A protein surface crowded with arginines is awkward to bind, because burying their charges is costly unless the partner replaces the water they lose. The site here, on the C-terminal region of a transcriptional regulatory protein from Micromonosporaceae, combined an arginine-rich helix with neighbouring strands and a loop that exposed tyrosines and backbone. An 86-residue minibinder was varied against it, each variant being made from the best design so far, called the parent. The structures and binding effects, however plausible, were all computed and none was measured.

Target sequence: MTVAIPSQRTAPEVWIDVAARQVIRGGREVPLTRLEFDLLVFLARHPRRVFTRDHLLRSVWGYAIAGPRSVDVHIRRLRGKLVTPVVRTIYGVGYRLEDEAPITVVAD

Starting binder sequence: SNIVYETGVSDKQLDAIEAEVKAVIADYLKKNPDATLEEFIAFLEKALEDYLKKNPFPSESARAFVKADIEDVFGDAVHDFMDANQ

Structure prediction before any mutation:
Amino acid sequence: MTVAIPSQRTAPEVWIDVAARQVIRGGREVPLTRLEFDLLVFLARHPRRVFTRDHLLRSVWGYAIAGPRSVDVHIRRLRGKLVTPVVRTIYGVGYRLEDEAPITVVAD
Amino acid sequence: SNIVYETGVSDKQLDAIEAEVKAVIADYLKKNPDATLEEFIAFLEKALEDYLKKNPFPSESARAFVKADIEDVFGDAVHDFMDANQ
């Protein structure tokens, strides 16, 4: 049986080094703000879970004064800066990590 | 500020697109006060499909980025629709 080696990705892998607070995409560092990084890590550590905007505000923004629009802006920025699809919108509910996001989280 | 992302798409362009999408949604709901959730979602999906066909993009990455940004507006609109009708 002949099996073609599948082309698994159209976008570079995203490597998240939590201790270094560094994101590498396609061998190049992607500069993220503190909140952008924290949001990305939070979603990446909870694959398959859908989070409401209010839940994300509590878990990532904490006590900071921010409205739900701040979540949307940071999701937009993550998408634009990473280019690799990492966050999916669930209509009427919120956001989750893409099912097959090419993300590797490196902890200590 | 006005970030221009690696896709070539800018915050200003996305803001303008979101405003247009919100206006289209508002018009639909005004004209269809008895629309069901299912009808509303079908409208949103058709509107997105039409927008993406009508508007050329410099790359698949730019297309996916704009699509995802529009889908965020839809997510909010569906949430608000559900709240208003329940």
């Amino acid at each position: 049986m002949t099996v073609a080696i599948p082309s698994q990705r159209t976008a570079p892998e995203v490597w998240i080094d939590v201790a270094a607070r560094q994101v590498i995409r396609g061998g190049r560092e992607v500069p993220l703000t503190r909140l952008e990084f924290d949001l990305l890590v939070f979603l990446a550590r909870h694959p398959r879970r859908v989070f409401t905007r209010d839940h994300l505000l509590r878990s990532v923004w904490g006590y900071a004064i921010a409205g739900p629009r701040s979540v949307d802006v940071h999701i937009r920025r993550l998408r634009g800066k990473l280019v690799t699809p990492v966050v999916r919108t669930i209509y009427g509910v919120g956001y989750r990590l893409e099912d097959e996001a090419p993300i590797t989280v490196v902890a200590d | 500020s006005n970030i221009v992302y690696e896709t070539g798409v800018s915050d200003k362009q996305l803001d303008a697109i979101e405003a247009e999408v919100k206006a289209v949604i508002a018009d639909y709901l005004k004209k269809n006060p008895d629309a069901t959730l299912e009808e509303f979602i079908a409208f949103l999906e058709k509107a997105l499909e039409d927008y993406l066909k009508k508007n050329p993009f410099p790359s698949e990455s730019a297309r996916a980025f704009v699509k995802a940004d529009i889908e965020d507006v839809f997510g909010d609109a569906v949430h608000d629709f559900m709240d208003a009708n329940q």

## Glu18→Asp/Ser61→Ile

Binder Glu18, in helix 1, formed salt bridges with target Arg69 and Arg76, while Ser61, in helix 3, grazed target Val83. Built from the starting design, the Glu18→Asp/Ser61→Ile variant was predicted to be by far the weaker binder. It had no reliable bound structure. The shorter acid may have fallen short of the arginines, or isoleucine may have crowded its surroundings, but the effects could not be separated.

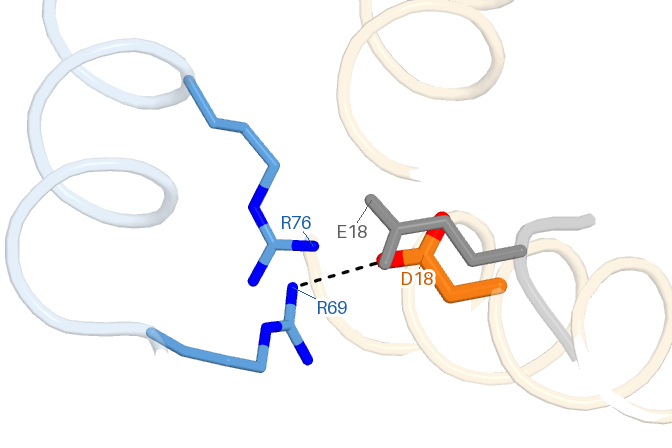
Glu18→Asp near target Arg69 and Arg76, with the old side chain gray, the new one orange and target residues blue. In every panel, a dashed line is a polar contact in that particular model; only those that persist from model to model count as bonds in the text.

## Asp69→Leu

Asp69, in binder helix 3, formed a salt bridge with target Arg76. The Asp69→Leu substitution sharply reduced predicted affinity. The binder could no longer be placed with confidence. Leucine is similar in size but uncharged, so the lost ion pair was the likely cause.

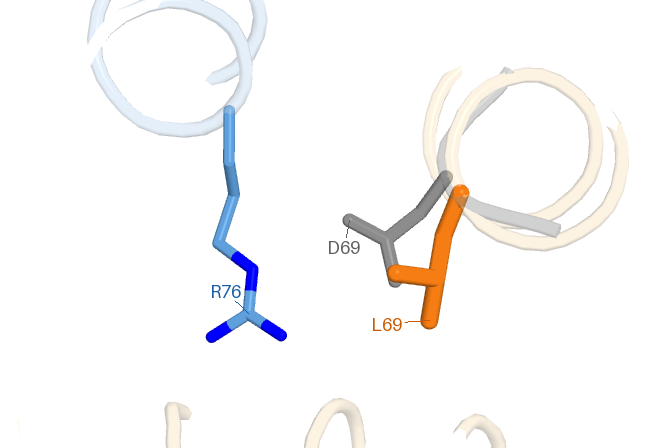
Asp69→Leu laid onto the parent's pose, beside target Arg76.

## Asp69→Tyr

The same partner of target Arg76 was next replaced by an aromatic residue. Introduced into the binder, Asp69→Tyr gave a severely compromised computed affinity. No dependable complex emerged. Tyrosine can stack against arginine and form hydrogen bonds, but apparently this was no substitute for a compact negative charge.

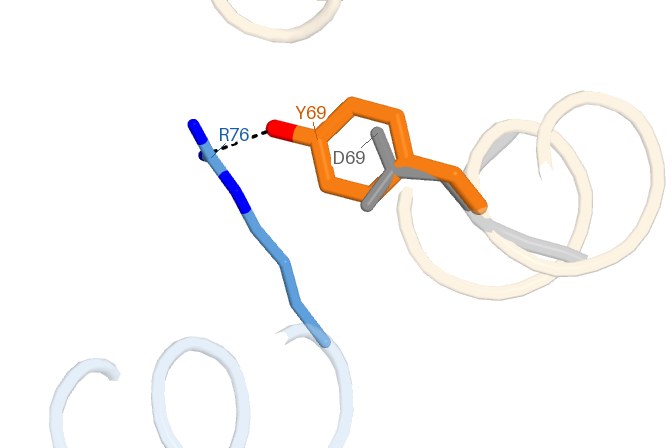
Asp69→Tyr beside target Arg76.

## Thr7→Trp

Thr7, in the binder's N-terminal loop, lay just within reach of target Val83. The Thr7→Trp variant was expected to bind much worse. Its position on the target was uncertain, so contacts offered no explanation, although the large indole may not have fitted beside the loop.

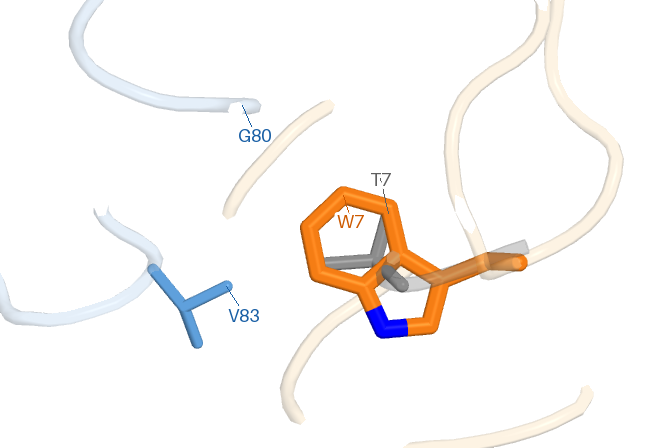
Thr7→Trp with target Gly80 and Val83.

## Gly75→Asp

Gly75, in binder helix 3, shared a backbone-to-backbone hydrogen bond with target Gly92. When it came to Gly75→Asp, modelled binding got far worse. No convincing arrangement of the chains was found. Glycine lets backbones approach closely, and a charged side chain probably obstructed that approach.

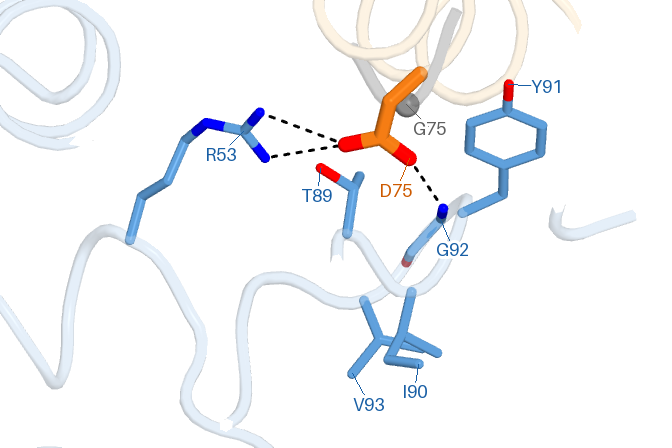
Gly75→Asp among target Arg53, Thr89, Tyr91 and Gly92.

## Ser61→Ala

Binder Ser61, in marginal contact with target Val83, was now changed alone. Predicted binding under Ser61→Ala was improved, and this variant became the parent. Ala61 still only brushed Val83, but binder Glu6 now rested against that target residue. Alanine favors helices more than serine does, so it may have steadied helix 3 and helped the nearby loop settle.

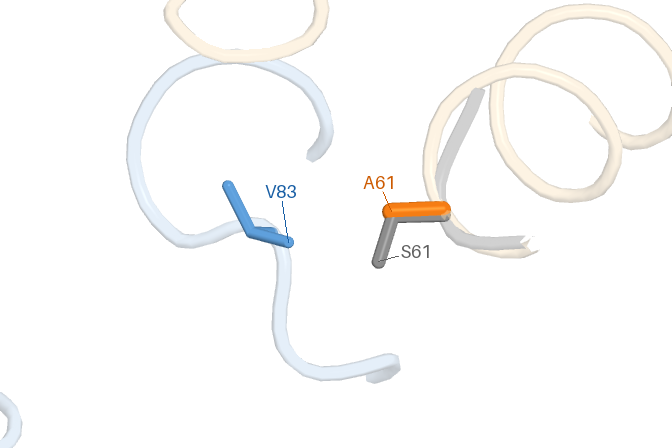
Ser61→Ala next to target Val83.

## Leu14→Trp/Phe74→Thr

Binder Leu14, in helix 1, lay against target Arg76, and Phe74, in helix 3, against target Tyr91. The Leu14→Trp/Phe74→Thr variant, built from the new parent, was computed to be a much weaker binder. Its binding mode was unresolved. Tryptophan could have crowded the acids around the arginine, and threonine could have uncovered the tyrosine, but neither was tested alone.

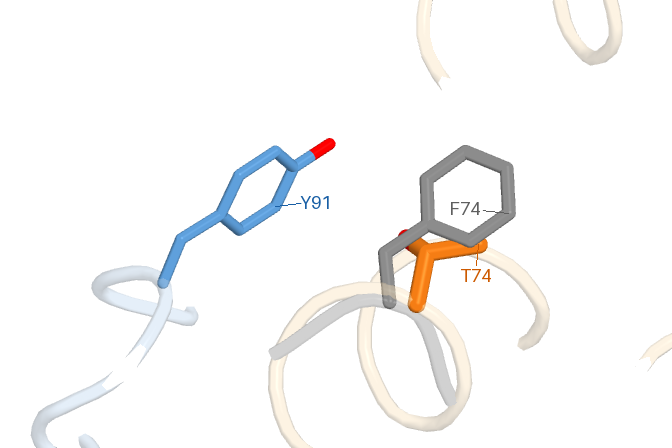
Phe74→Thr superimposed on the parent's pose, with target Tyr91.

## Ala68→Asp

Ala68, in binder helix 3, touched target Arg79 and hydrogen-bonded to it through the backbone. The Ala68→Asp substitution reduced predicted affinity. Asp68 stayed against Arg79 and formed a salt bridge, but the backbone bond disappeared. Binder Glu71 gained a hydrogen bond to target Tyr91, while binder Tyr5 lost target Lys81. The new ion pair apparently did not repay the contacts it displaced.

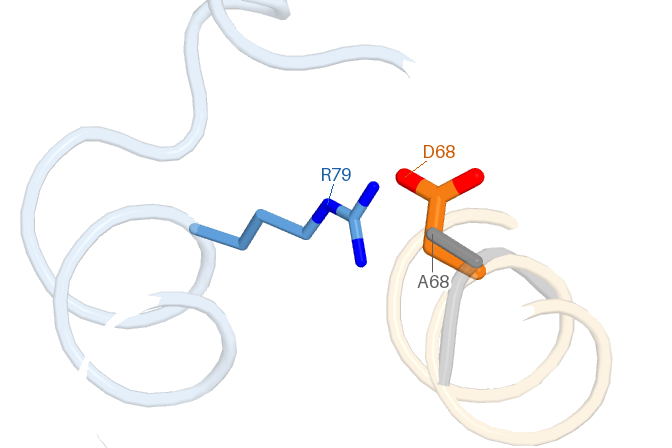
Ala68→Asp beside target Arg79.

## Ile3→Met

Ile3, in the binder's N-terminal loop, leaned on target Arg77. Introducing Ile3→Met left modelled affinity about the same, and the parent was kept. Met3 lay against target Lys81 instead, binder Tyr5 traded target Lys81 for Arg76, and binder Asp76 gained a salt bridge with target Arg53. These rearrangements seemed to balance out.

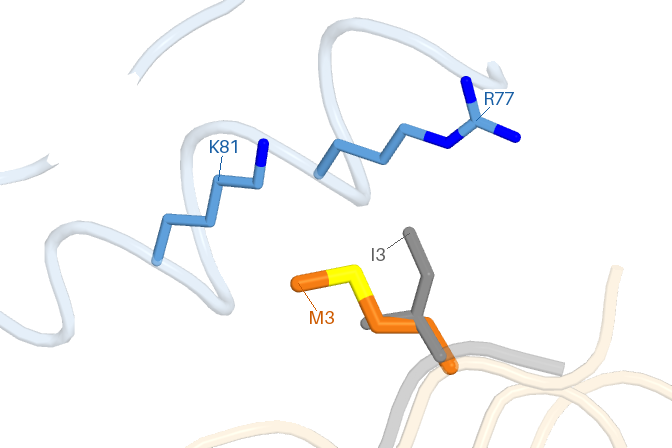
Ile3→Met with target Arg77 and Lys81.

## Ile3→Glu

An acid then replaced the same binder isoleucine beside target Arg77. The Ile3→Glu variant was predicted to bind worse. Glu3 made no salt bridge and only skimmed target Lys81. Since methionine had been tolerated, this position probably benefited more from nonpolar contact with the stems of basic side chains than from an opposite charge.

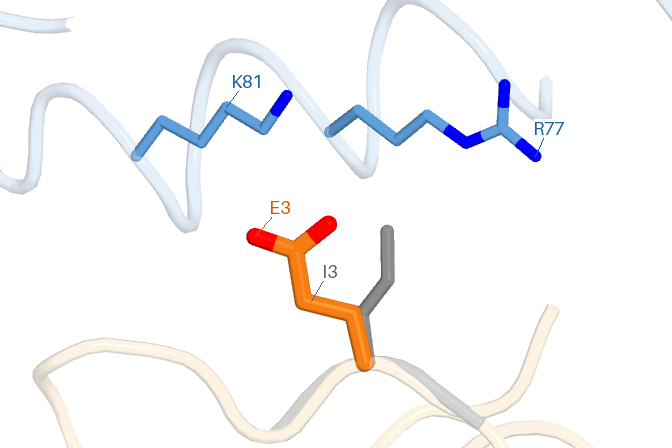
Ile3→Glu with target Arg77 and Lys81.

## Ala68→Trp/Glu71→Val

In binder helix 3, Ala68 held target Arg79 and Glu71 lay along target Tyr91. With Ala68→Trp/Glu71→Val, computed binding got much worse. There was no trustworthy complex to inspect. Tryptophan's bulk, valine's shorter reach and poorer fit to a helix, or both could have been responsible.

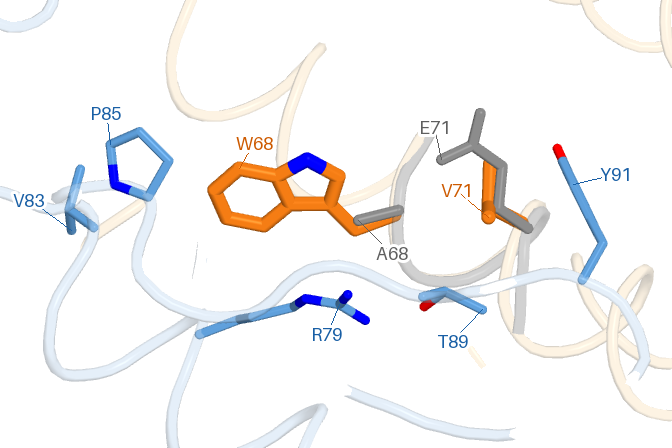
Ala68→Trp/Glu71→Val near target Arg79, Val83, Pro85, Thr89 and Tyr91.

## Ala68→Asp/Gly75→Met

Binder Ala68 and Gly75 made backbone hydrogen bonds to target Arg79 and Gly92, respectively. Predicted binding under Ala68→Asp/Gly75→Met was greatly impaired. Asp68 again swapped its backbone bond for a salt bridge. Met75 kept the bond to Gly92 and spread over target Arg53, Thr89 and the stretch from Tyr91 to Tyr95, while binder Met82 also reached Gly92. Because Ala68→Asp alone had cost less, methionine probably added to the harm despite its extra contacts, perhaps by straining a close fit.

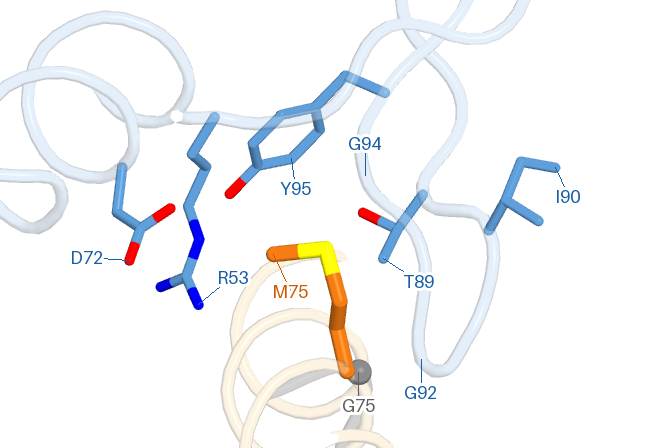
Gly75→Met among target Arg53, Asp72, Thr89, Gly92 and Tyr95.

## Asp69→Pro

Binder Asp69 still formed its salt bridge with target Arg76 in the parent. The Asp69→Pro variant built from it was predicted to be a far weaker binder. No credible bound structure remained. Proline may have distorted helix 3, but the missing charge was common to all three replacements here and offered the simplest explanation.

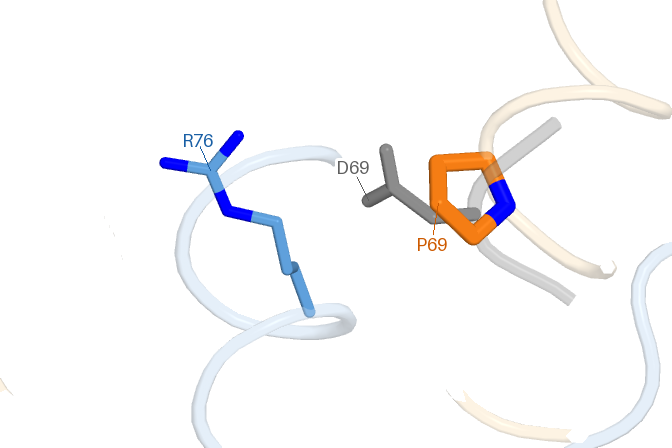
Asp69→Pro beside target Arg76.

## Asp76→Met

Asp76, in binder helix 3, made only glancing contact with target Arg53. The Asp76→Met substitution enhanced predicted affinity and was carried forward. Met76 lay against Arg53, suggesting that a long, flexible, nonpolar side chain covered this arginine more usefully than the short acid had.

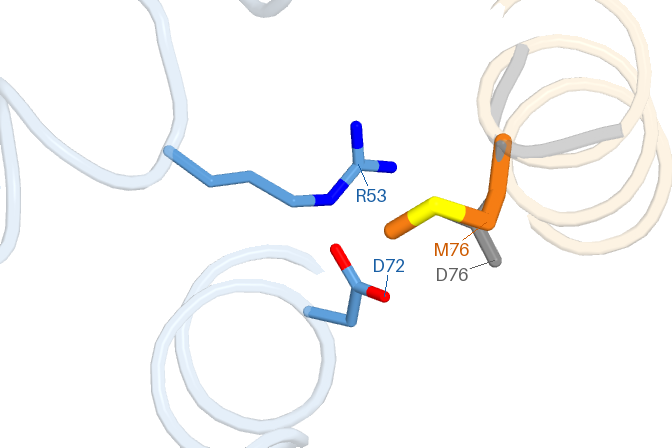
Asp76→Met with target Arg53 and Asp72.

## Ile3→Met/Asp72→Val

Binder Ile3 contacted target Arg77. Binder Asp72, in helix 3, formed a salt bridge with target Arg79 and hydrogen bonds with target Thr89 and Tyr95, also resting on that tyrosine. Introduced together, Ile3→Met/Asp72→Val gave an improved computed affinity, and the variant became the parent.

Met3 moved to target Lys81, and Val72 nestled against Tyr95 and the target's own Asp72. Binder Asp69 added close contact with target Arg76, while binder Met76 lost target Arg53. Ile3→Met had been neutral in an earlier parent, which pointed to valine, although it was never tested alone. The aspartate's polar bonds may not have repaid the cost of burying its charge near a target acid.

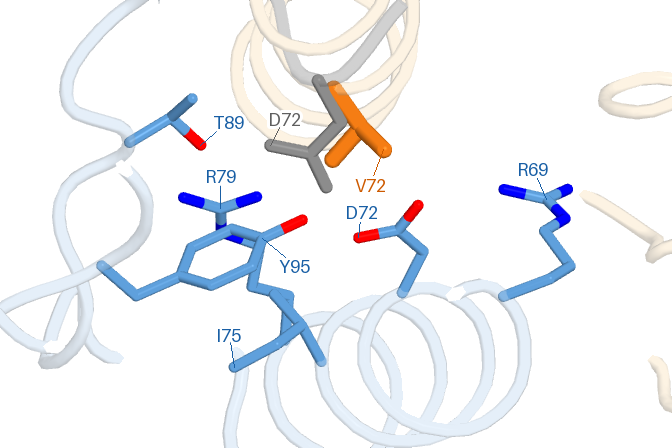
Binder Asp72→Val among target Asp72, Ile75, Arg79, Thr89 and Tyr95.

## Asp11→Glu/Ala68→Ser

Asp11, in binder helix 1, formed a salt bridge with target Arg76, and binder Ala68 sat against target Arg79. The Asp11→Glu/Ala68→Ser variant was expected to bind worse. Glu11 bridged both target Arg76 and Arg77, and Ser68 kept alanine's contacts, so the contacts did not explain the decline. Glutamate's extra flexibility or serine's weaker helix preference might have contributed.

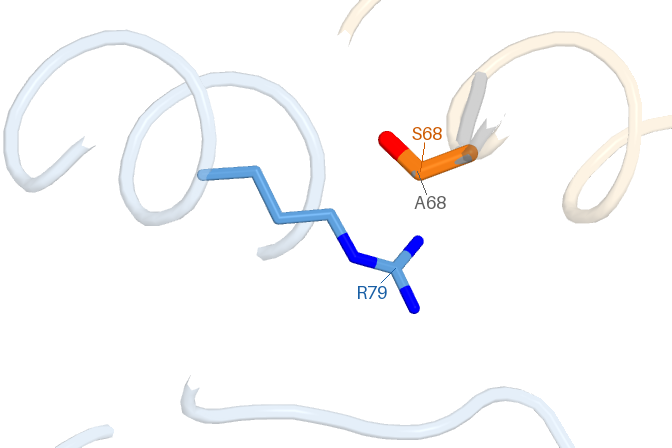
Ala68→Ser beside target Arg79.

## Glu71→Leu

Binder Glu71 rested on target Tyr91. When it came to Glu71→Leu, predicted binding got far worse. Leucine still touched the tyrosine, while binder Asp69 lost its close packing with target Arg76. So small a change hardly accounted for the drop, though glutamate's charge may have mattered near this basic surface.

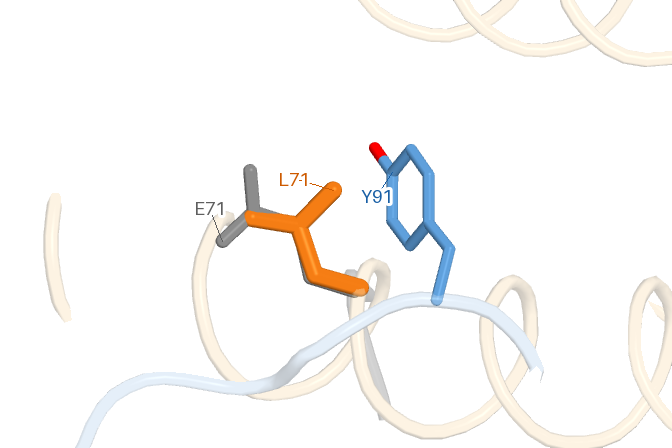
Glu71→Leu against target Tyr91.

## Asp15→Gln/Phe65→Ser

Binder Asp15, in helix 1, formed a salt bridge with target Arg76, and Phe65, in helix 3, covered target Arg76, Arg79 and Gly80. Modelled binding under Asp15→Gln/Phe65→Ser was severely impaired. The chains had no well-defined arrangement. A charge and an aromatic cover were removed together, and either loss might have sufficed.

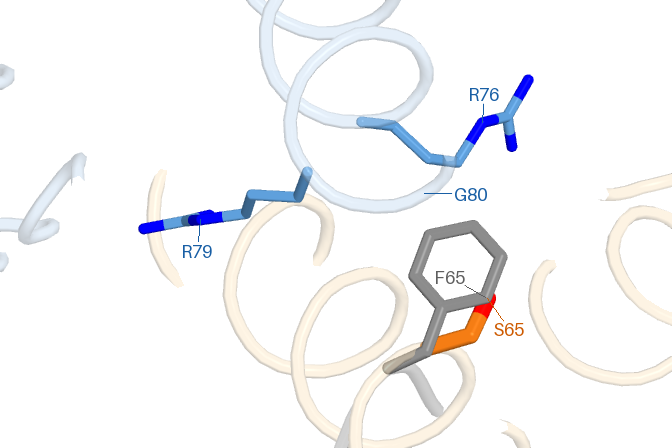
Phe65→Ser with target Arg76, Arg79 and Gly80.

## Final design and target preferences

The best design carried Ile3→Met/Ser61→Ala/Asp72→Val/Asp76→Met. It was predicted to bind far better than the starting design, with a confidently modelled interface.

Final binder sequence: SNMVYETGVSDKQLDAIEAEVKAVIADYLKKNPDATLEEFIAFLEKALEDYLKKNPFPSEAARAFVKADIEVVFGMAVHDFMDANQ

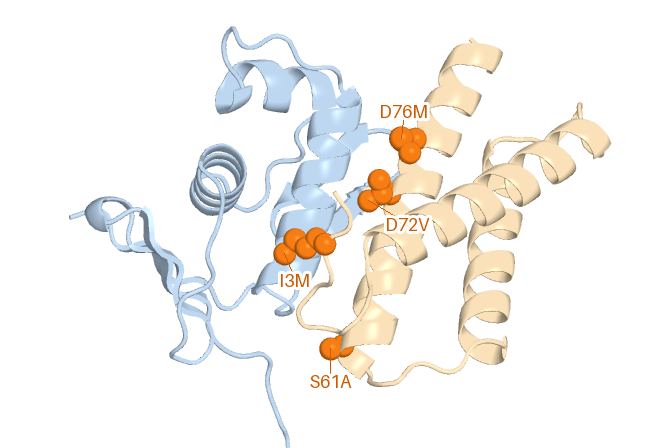
The final complex, with the target pale blue, the binder pale orange and side chains that differ from the start as orange spheres.

The predictions favored a binder that surrounded target Arg76 with acids at positions 11, 15, 18 and 69 and flanked it with Leu14 and Phe65. Of these binder residues, only Asp69 was changed alone, and it tolerated none of its replacements. Further along helix 3, binder Ala68 and Gly75 supplied backbone hydrogen bonds to target Arg79 and Gly92, while binder Glu71, Phe74, Val78 and His79 covered the target's Tyr91 and Gly92 loop.

Elsewhere on the binder, the predictions favored nonpolar side chains: isoleucine or methionine at 3, alanine at 61, methionine at 76 and probably valine at 72. They disfavored new acids at 3, 68 and 75, bulk at 7 and probably 75, and leucine in place of Glu71. On this basic target, an added salt bridge or a wider contact did not by itself mean stronger predicted binding.